A phenylalanine sits on a surface loop of our target, a flavodoxin-like fold protein from Pseudomonadota, with a tyrosine, a proline and several aspartates nearby. Facing it are two helices of a 63-residue minibinder. Every structure and binding effect here is inferred by computation, not observed.

Here is the target: MTKTLVLLFHPNLAASTTNAAFAKSAIAVEGVSVVDMQARYPDGVIDMFTDAEVDAQMLLDADRIVLQFPLQWYATPALLKAWQDAVLTRMYYINAATEGDLLFGTPIMVAVTAGNIPNAYTPEGQNYYDIDALLTPLKATAYRCGLPWHAPHVVYNAGKLDPSSLSAAADGYADALRAFIAATESSSTSEAA

And here is the starting binder: MYTPEQRETFKRKYANLERLLASLLAGNGSDGDKEAMRQLQERFLEIAAEHGFPELREIADAR

Modelled complex:
Amino acid sequence: MTKTLVLLFHPNLAASTTNAAFAKSAIAVEGVSVVDMQARYPDGVIDMFTDAEVDAQMLLDADRIVLQFPLQWYATPALLKAWQDAVLTRMYYINAATEGDLLFGTPIMVAVTAGNIPNAYTPEGQNYYDIDALLTPLKATAYRCGLPWHAPHVVYNAGKLDPSSLSAAADGYADALRAFIAATESSSTSEAA
Amino acid sequence: MYTPEQRETFKRKYANLERLLASLLAGNGSDGDKEAMRQLQERFLEIAAEHGFPELREIADAR
């Protein structure tokens, strides 16, 4: 069974019903592990030479990676940026031959929650740019690191969903994870490849 | 780095890249996404060669 690693970057998961529901639904998918990165780094500090070694190995053990986070000011939470600065710099600029080169080809998907309706993220809405445009820095990072970019999973109206809509969105996230696994299965019984 | 297991890992990952490009070419991706995937495939073959598996390119071309 292949391993799907979900790295969850939420500054206050206990206060986010949407991201908490999504983490719970993700854990229910076979082969998925969810790591609460804020709990892992509560002071937001990641040491490139010690902490990042453990995280680098965690990435290398995964068959695919998911970054799960809420949009904050049109970008990632601060910890996700700090994590990129420590871990990816270590893997790709310091230890390329033993880490970055071995991660190359591992597929990546983002699972992002947005606090507004879909129309807000269009030229006719208050935010103008669509979610794909706002994710371009992460897409560029994935390209630079050699990680095939899978279509993002986007949940709109985060924090405003009634219970039945939240349940449906969490089910939709689990389905997106299953689709990502199926599209990127590398050692399965799929003989067509 | 040049072990039978590592060779199989490189072959498996390259086959996955080929499937992802095929999906993009089937009309699901922009021209930029298709080109980026082609460039990743080329860089992957270069990395495989640096890790002692230069013949992966020939195996891939034979398909």

We begin with three binder mutations, R12S, K13I and Q39M. Arg12 rests on target Ser186, Lys13 hydrogen-bonds to target Thr106 and the backbone of Leu102 and Phe104, and Gln39 bonds to target Tyr143. Predicted affinity falls sharply, and the variant cannot be placed reliably. Isoleucine cannot replace lysine's hydrogen bonds, though any of the three mutations could contribute.

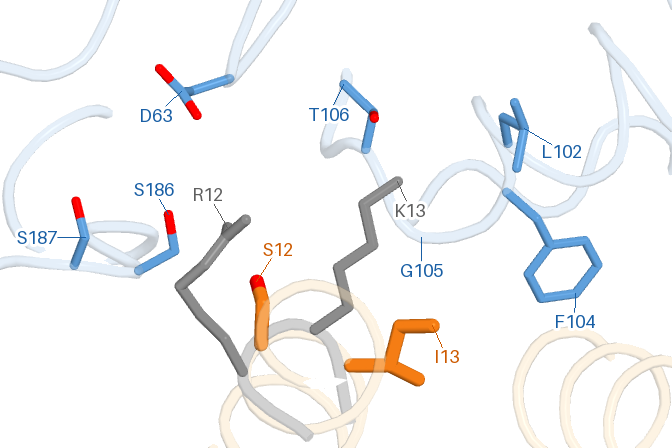
K13I and R12S, overlaid on the earlier pose near target Leu102, Phe104 and Ser186, with old side chains gray, new ones orange and target residues blue. Only one of the repeated predictions is pictured each time, with dashes for its possible hydrogen bonds; the discussion ignores those that don't recur across predictions.

Round two returns to the start with K13A, L40D and F44V. Lys13 holds the target loop, Leu40 lies against target Phe104, Tyr143, Gly146 and Pro148, and Phe44 also meets Phe104. Computed binding goes down steeply, with no dependable pose. Burying a charge in that greasy patch is one plausible cost.

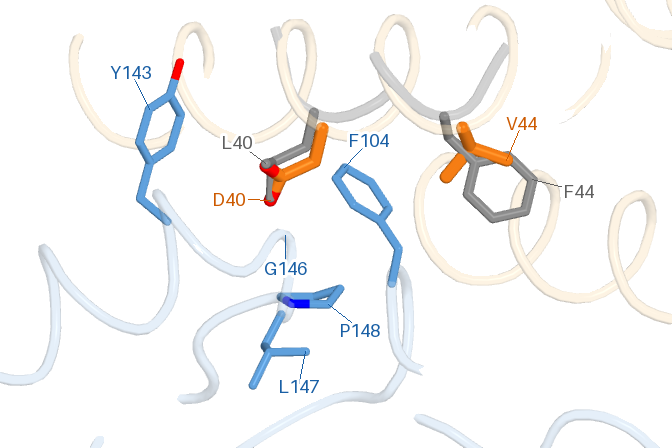
L40D and F44V, overlaid on the earlier pose near target Phe104, Tyr143 and Pro148.

Next, F44V comes with F10N. Of these binder phenylalanines, only Phe44 steadily touches the target, at Phe104. Predicted affinity is far lower, and no clear arrangement emerges. Losing both rings may weaken the interface or the binder's own core.

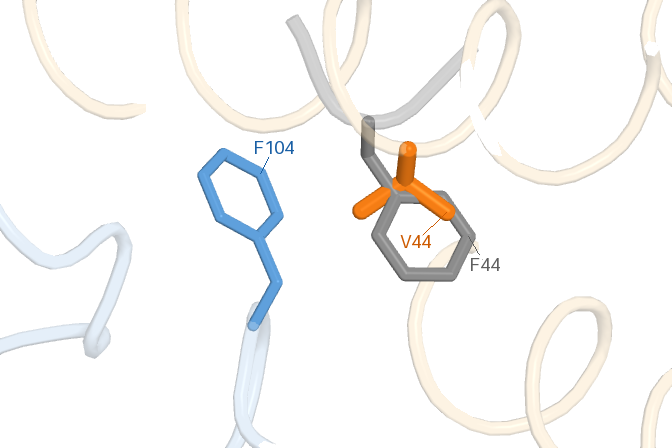
F44V beside target Phe104.

Round four tries R43L and I47G. Both original residues lean on target Phe104. Arg43 also bonds to the target backbone at Tyr143 and Arg144, while Ile47 touches target Asp101. Predicted affinity falls a long way. There is no trustworthy complex to inspect, but glycine removes a side chain and tends to loosen helices.

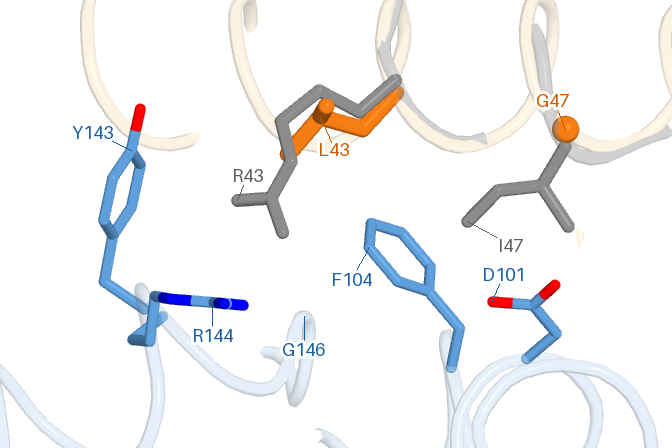
R43L and I47G, overlaid on the earlier pose near target Asp101, Phe104 and Tyr143.

Now take R19G, L40F and R43M. Arg19 bonds to the backbone of target Glu185, while Leu40 and Arg43 both reach target Phe104 and Tyr143. Computed binding goes far down, leaving the pose uncertain. Crowding by the new ring, lost hydrogen bonds and a floppier helix are all candidates.

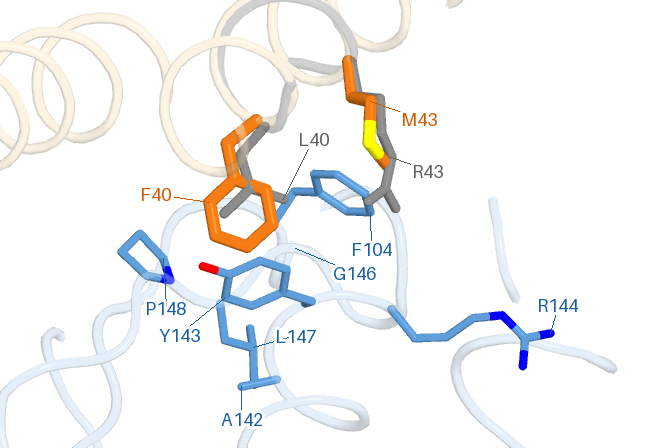
L40F and R43M near target Phe104, Tyr143 and Pro148.

Round six is Y2L, in a binder loop where Tyr2 has no lasting target contact. Predicted affinity rises greatly, and this becomes the running best. Leu2 only grazes target Leu102, but binder Phe10 now settles on that leucine, and binder Asn16 shifts its packing from target Ser186 to Thr184. The benefit may be indirect, through how the first helix sits.

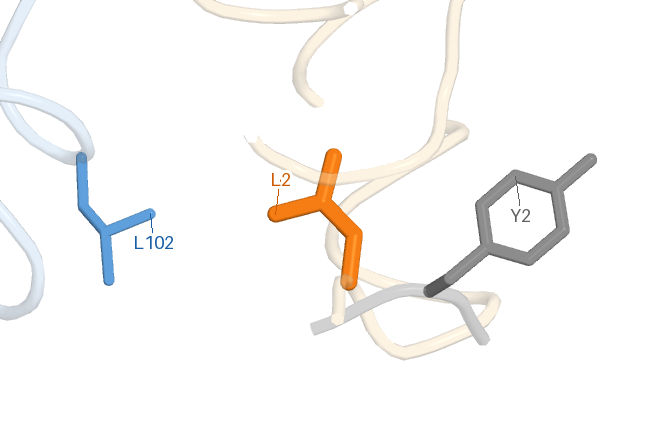
Y2L beside target Leu102.

Onto that design go Q6Y, Q39M and R43M. Gln6 brushes target Leu102, Gln39 bonds to target Tyr143, and Arg43 bonds to the backbone there. Predicted affinity is lower. Tyr6 packs against Leu102, and both methionines against Tyr143, but this apparently fails to repay the lost hydrogen bonds.

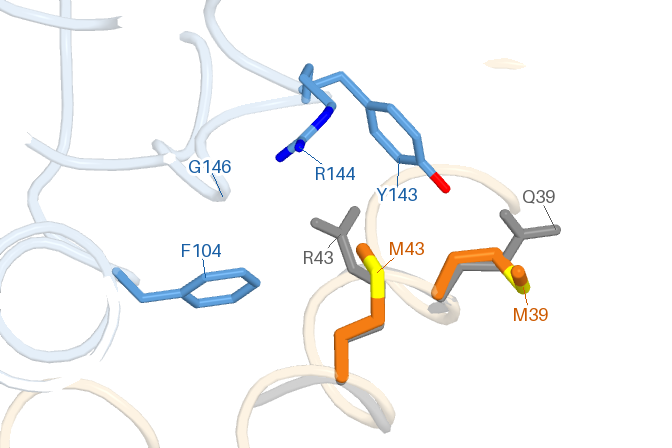
R43M and Q39M near target Phe104, Tyr143 and Arg144.

Round eight tests R12E. In the running best, Arg12 forms a salt bridge with target Asp63 and touches Ser186. Computed binding goes down. Glutamate puts a negative charge beside that aspartate, so repulsion probably replaces attraction.

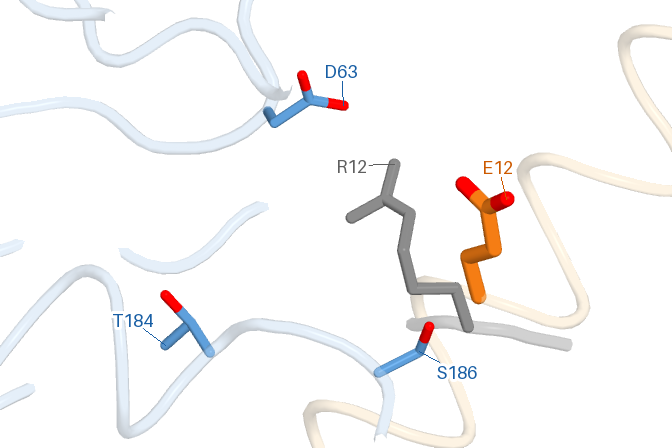
R12E near target Asp63, Thr184 and Ser186.

Round nine brings M37L, L40M and I47L to the second helix. Met37 touches target Pro148, Leu40 currently touches target Tyr143 and Gly146, and Ile47 meets target Asp101 and Phe104. Predicted affinity is higher, and all three are carried forward. Met40 keeps leucine's partners and adds target Phe104, Leu147 and Pro148, while Leu37 loses steady contact and Leu47 keeps the same neighbors. Methionine's flexible reach is the likeliest reason, although it is not tested alone.

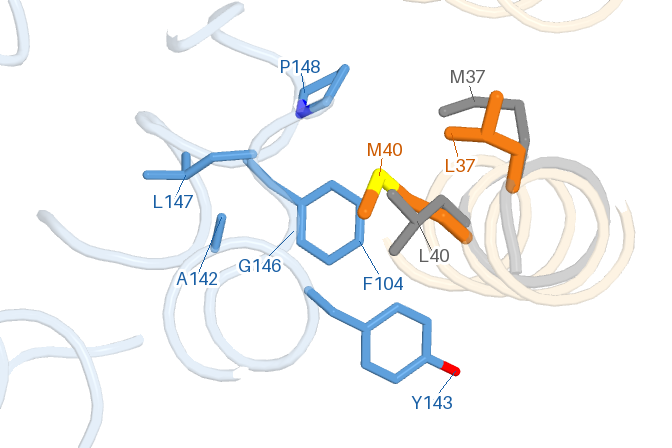
L40M and M37L near target Phe104, Tyr143, Leu147 and Pro148.

What about F44N, replacing the binder ring that rests on target Phe104? Predicted affinity falls steeply. Asparagine still touches Phe104, but binder Lys13 loses its bonds to the backbone of target Leu102 and Phe104. A small polar group seems to cover the ring poorly and to unsettle the neighboring lysine.

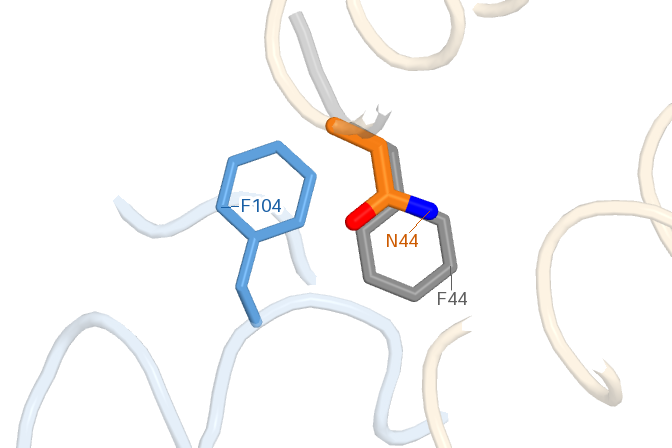
F44N beside target Phe104.

Round eleven pairs K13A with D33H. Lys13 bonds to the target's Phe104 loop, and Asp33 forms a salt bridge with target Lys139. Computed binding goes down sharply, and the binder finds no convincing placement. Both polar links are probably lost, and we cannot separate their costs.

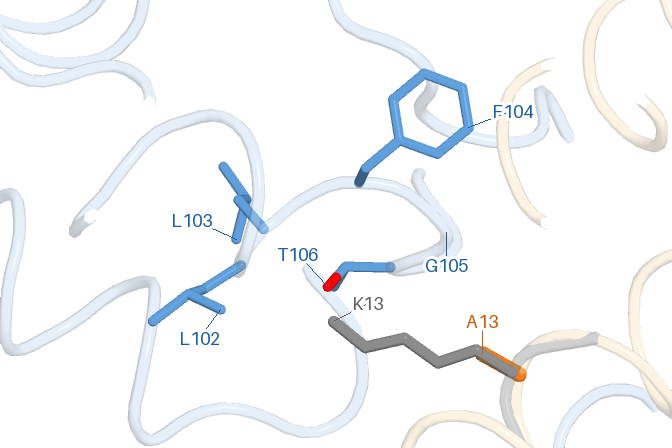
K13A beside target residues Leu102 through Thr106.

Then comes K11R, on the first helix, where Lys11 has no regular target partner. Predicted affinity is essentially unchanged, so the running best stands. Arginine keeps the charge and finds no steady partner either.

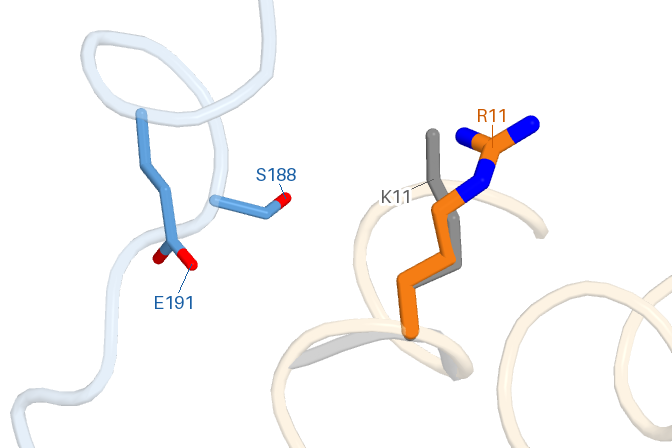
K11R with target Ser188 and Glu191.

Round thirteen combines T9R and F44L. Thr9 makes no consistent target contact, and Phe44 lies on target Phe104. Predicted affinity rises, and we keep both. Arg9 forms a salt bridge with target Asp63 and bonds to the backbone of Leu60 and Asp61, despite target Lys3 nearby. Leu44 still covers Phe104. The new polar links plausibly supply the gain while leucine preserves the packing, but the pair is only tested together.

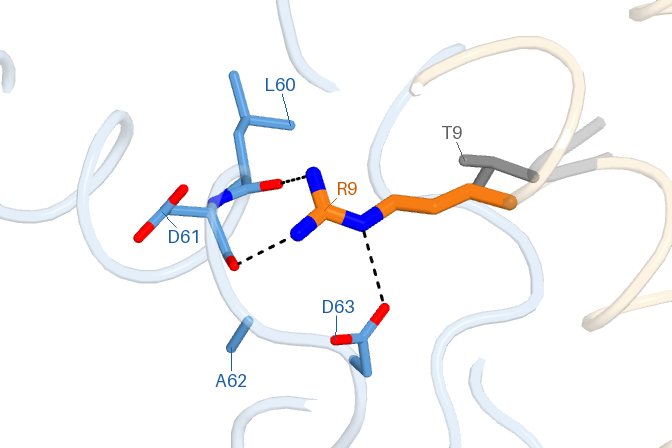
T9R near target Leu60, Asp61 and Asp63.

From there we try N16S and R63Y. Asn16 bonds to target Ser186 and the backbone of Thr184, while the binder's terminal Arg63 has no stable contact. Predicted affinity is lower. Ser16 holds Thr184 but not Ser186, Tyr63 stays unengaged, and binder Asp33 loses a bond to target Tyr143. Serine may be too short to bridge both partners.

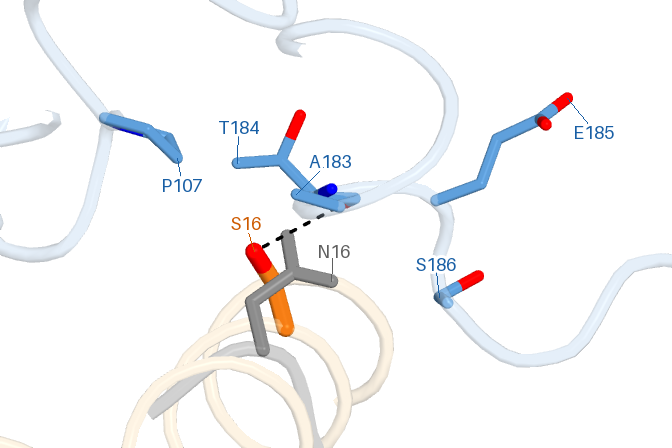
N16S near target Thr184 and Ser186.

Round fifteen makes Q6M, E8H and L47M. Gln6 skims target Leu102, Glu8 bonds to target Ser188, and Leu47 sits against target Asp101 and Phe104. Computed binding goes down a great deal. Met6 packs against Leu102 and Met47 keeps the same partners, but His8 loses Ser188, and binder Arg9 and Arg12 lose some packing. These modest shifts do not fully explain so large a drop.

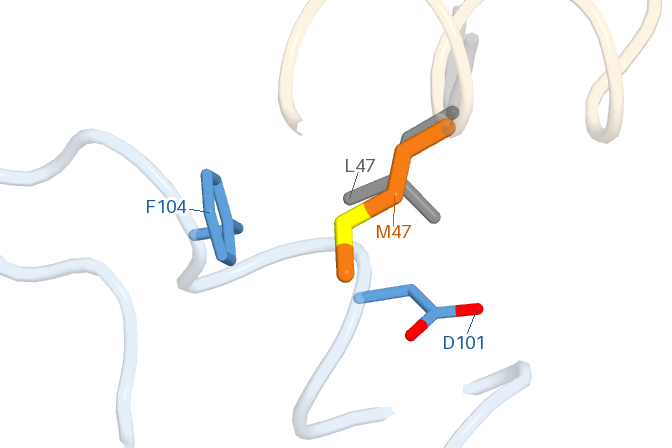
L47M beside target Asp101 and Phe104.

The best design overall is therefore that of round thirteen, with Y2L, T9R, M37L, L40M, F44L and I47L. Its predicted affinity is far higher than the start's.

Its sequence is: MLTPEQRERFKRKYANLERLLASLLAGNGSDGDKEALRQMQERLLELAAEHGFPELREIADAR

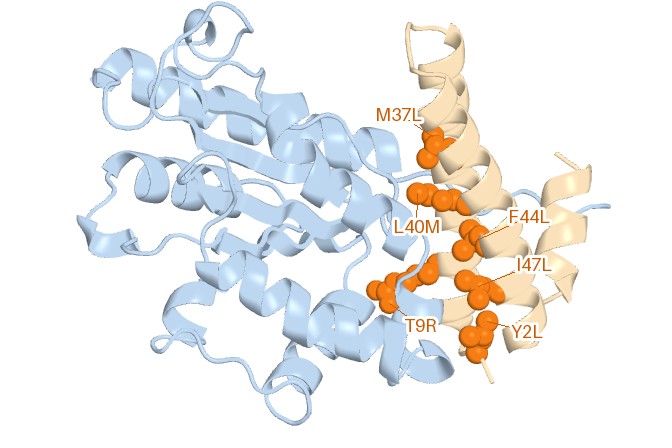
The whole final complex, with the target pale blue, the binder pale orange and side chains that differ from the start as orange spheres.

So what does this target want? The predictions favor nonpolar cover around its Phe104, supplied by binder Met40, Leu44 and Leu47, with the methionine reaching on to target Tyr143 and Pro148. They also favor leucine at binder position 2, with Phe10 lying on target Leu102.

Around that core, they favor polar side chains of the right reach and charge: Lys13 for the target loop's backbone, Arg9 and Arg12 for target Asp63, Asn16 for target Thr184 and Ser186, and Asp33 for target Lys139. The clearest things to avoid are an acid at binder position 12 and a small polar residue at 44. Combined mutations also argue, less firmly, against aspartate or phenylalanine at 40, glycine in the helices, and giving up Lys13 or Arg43.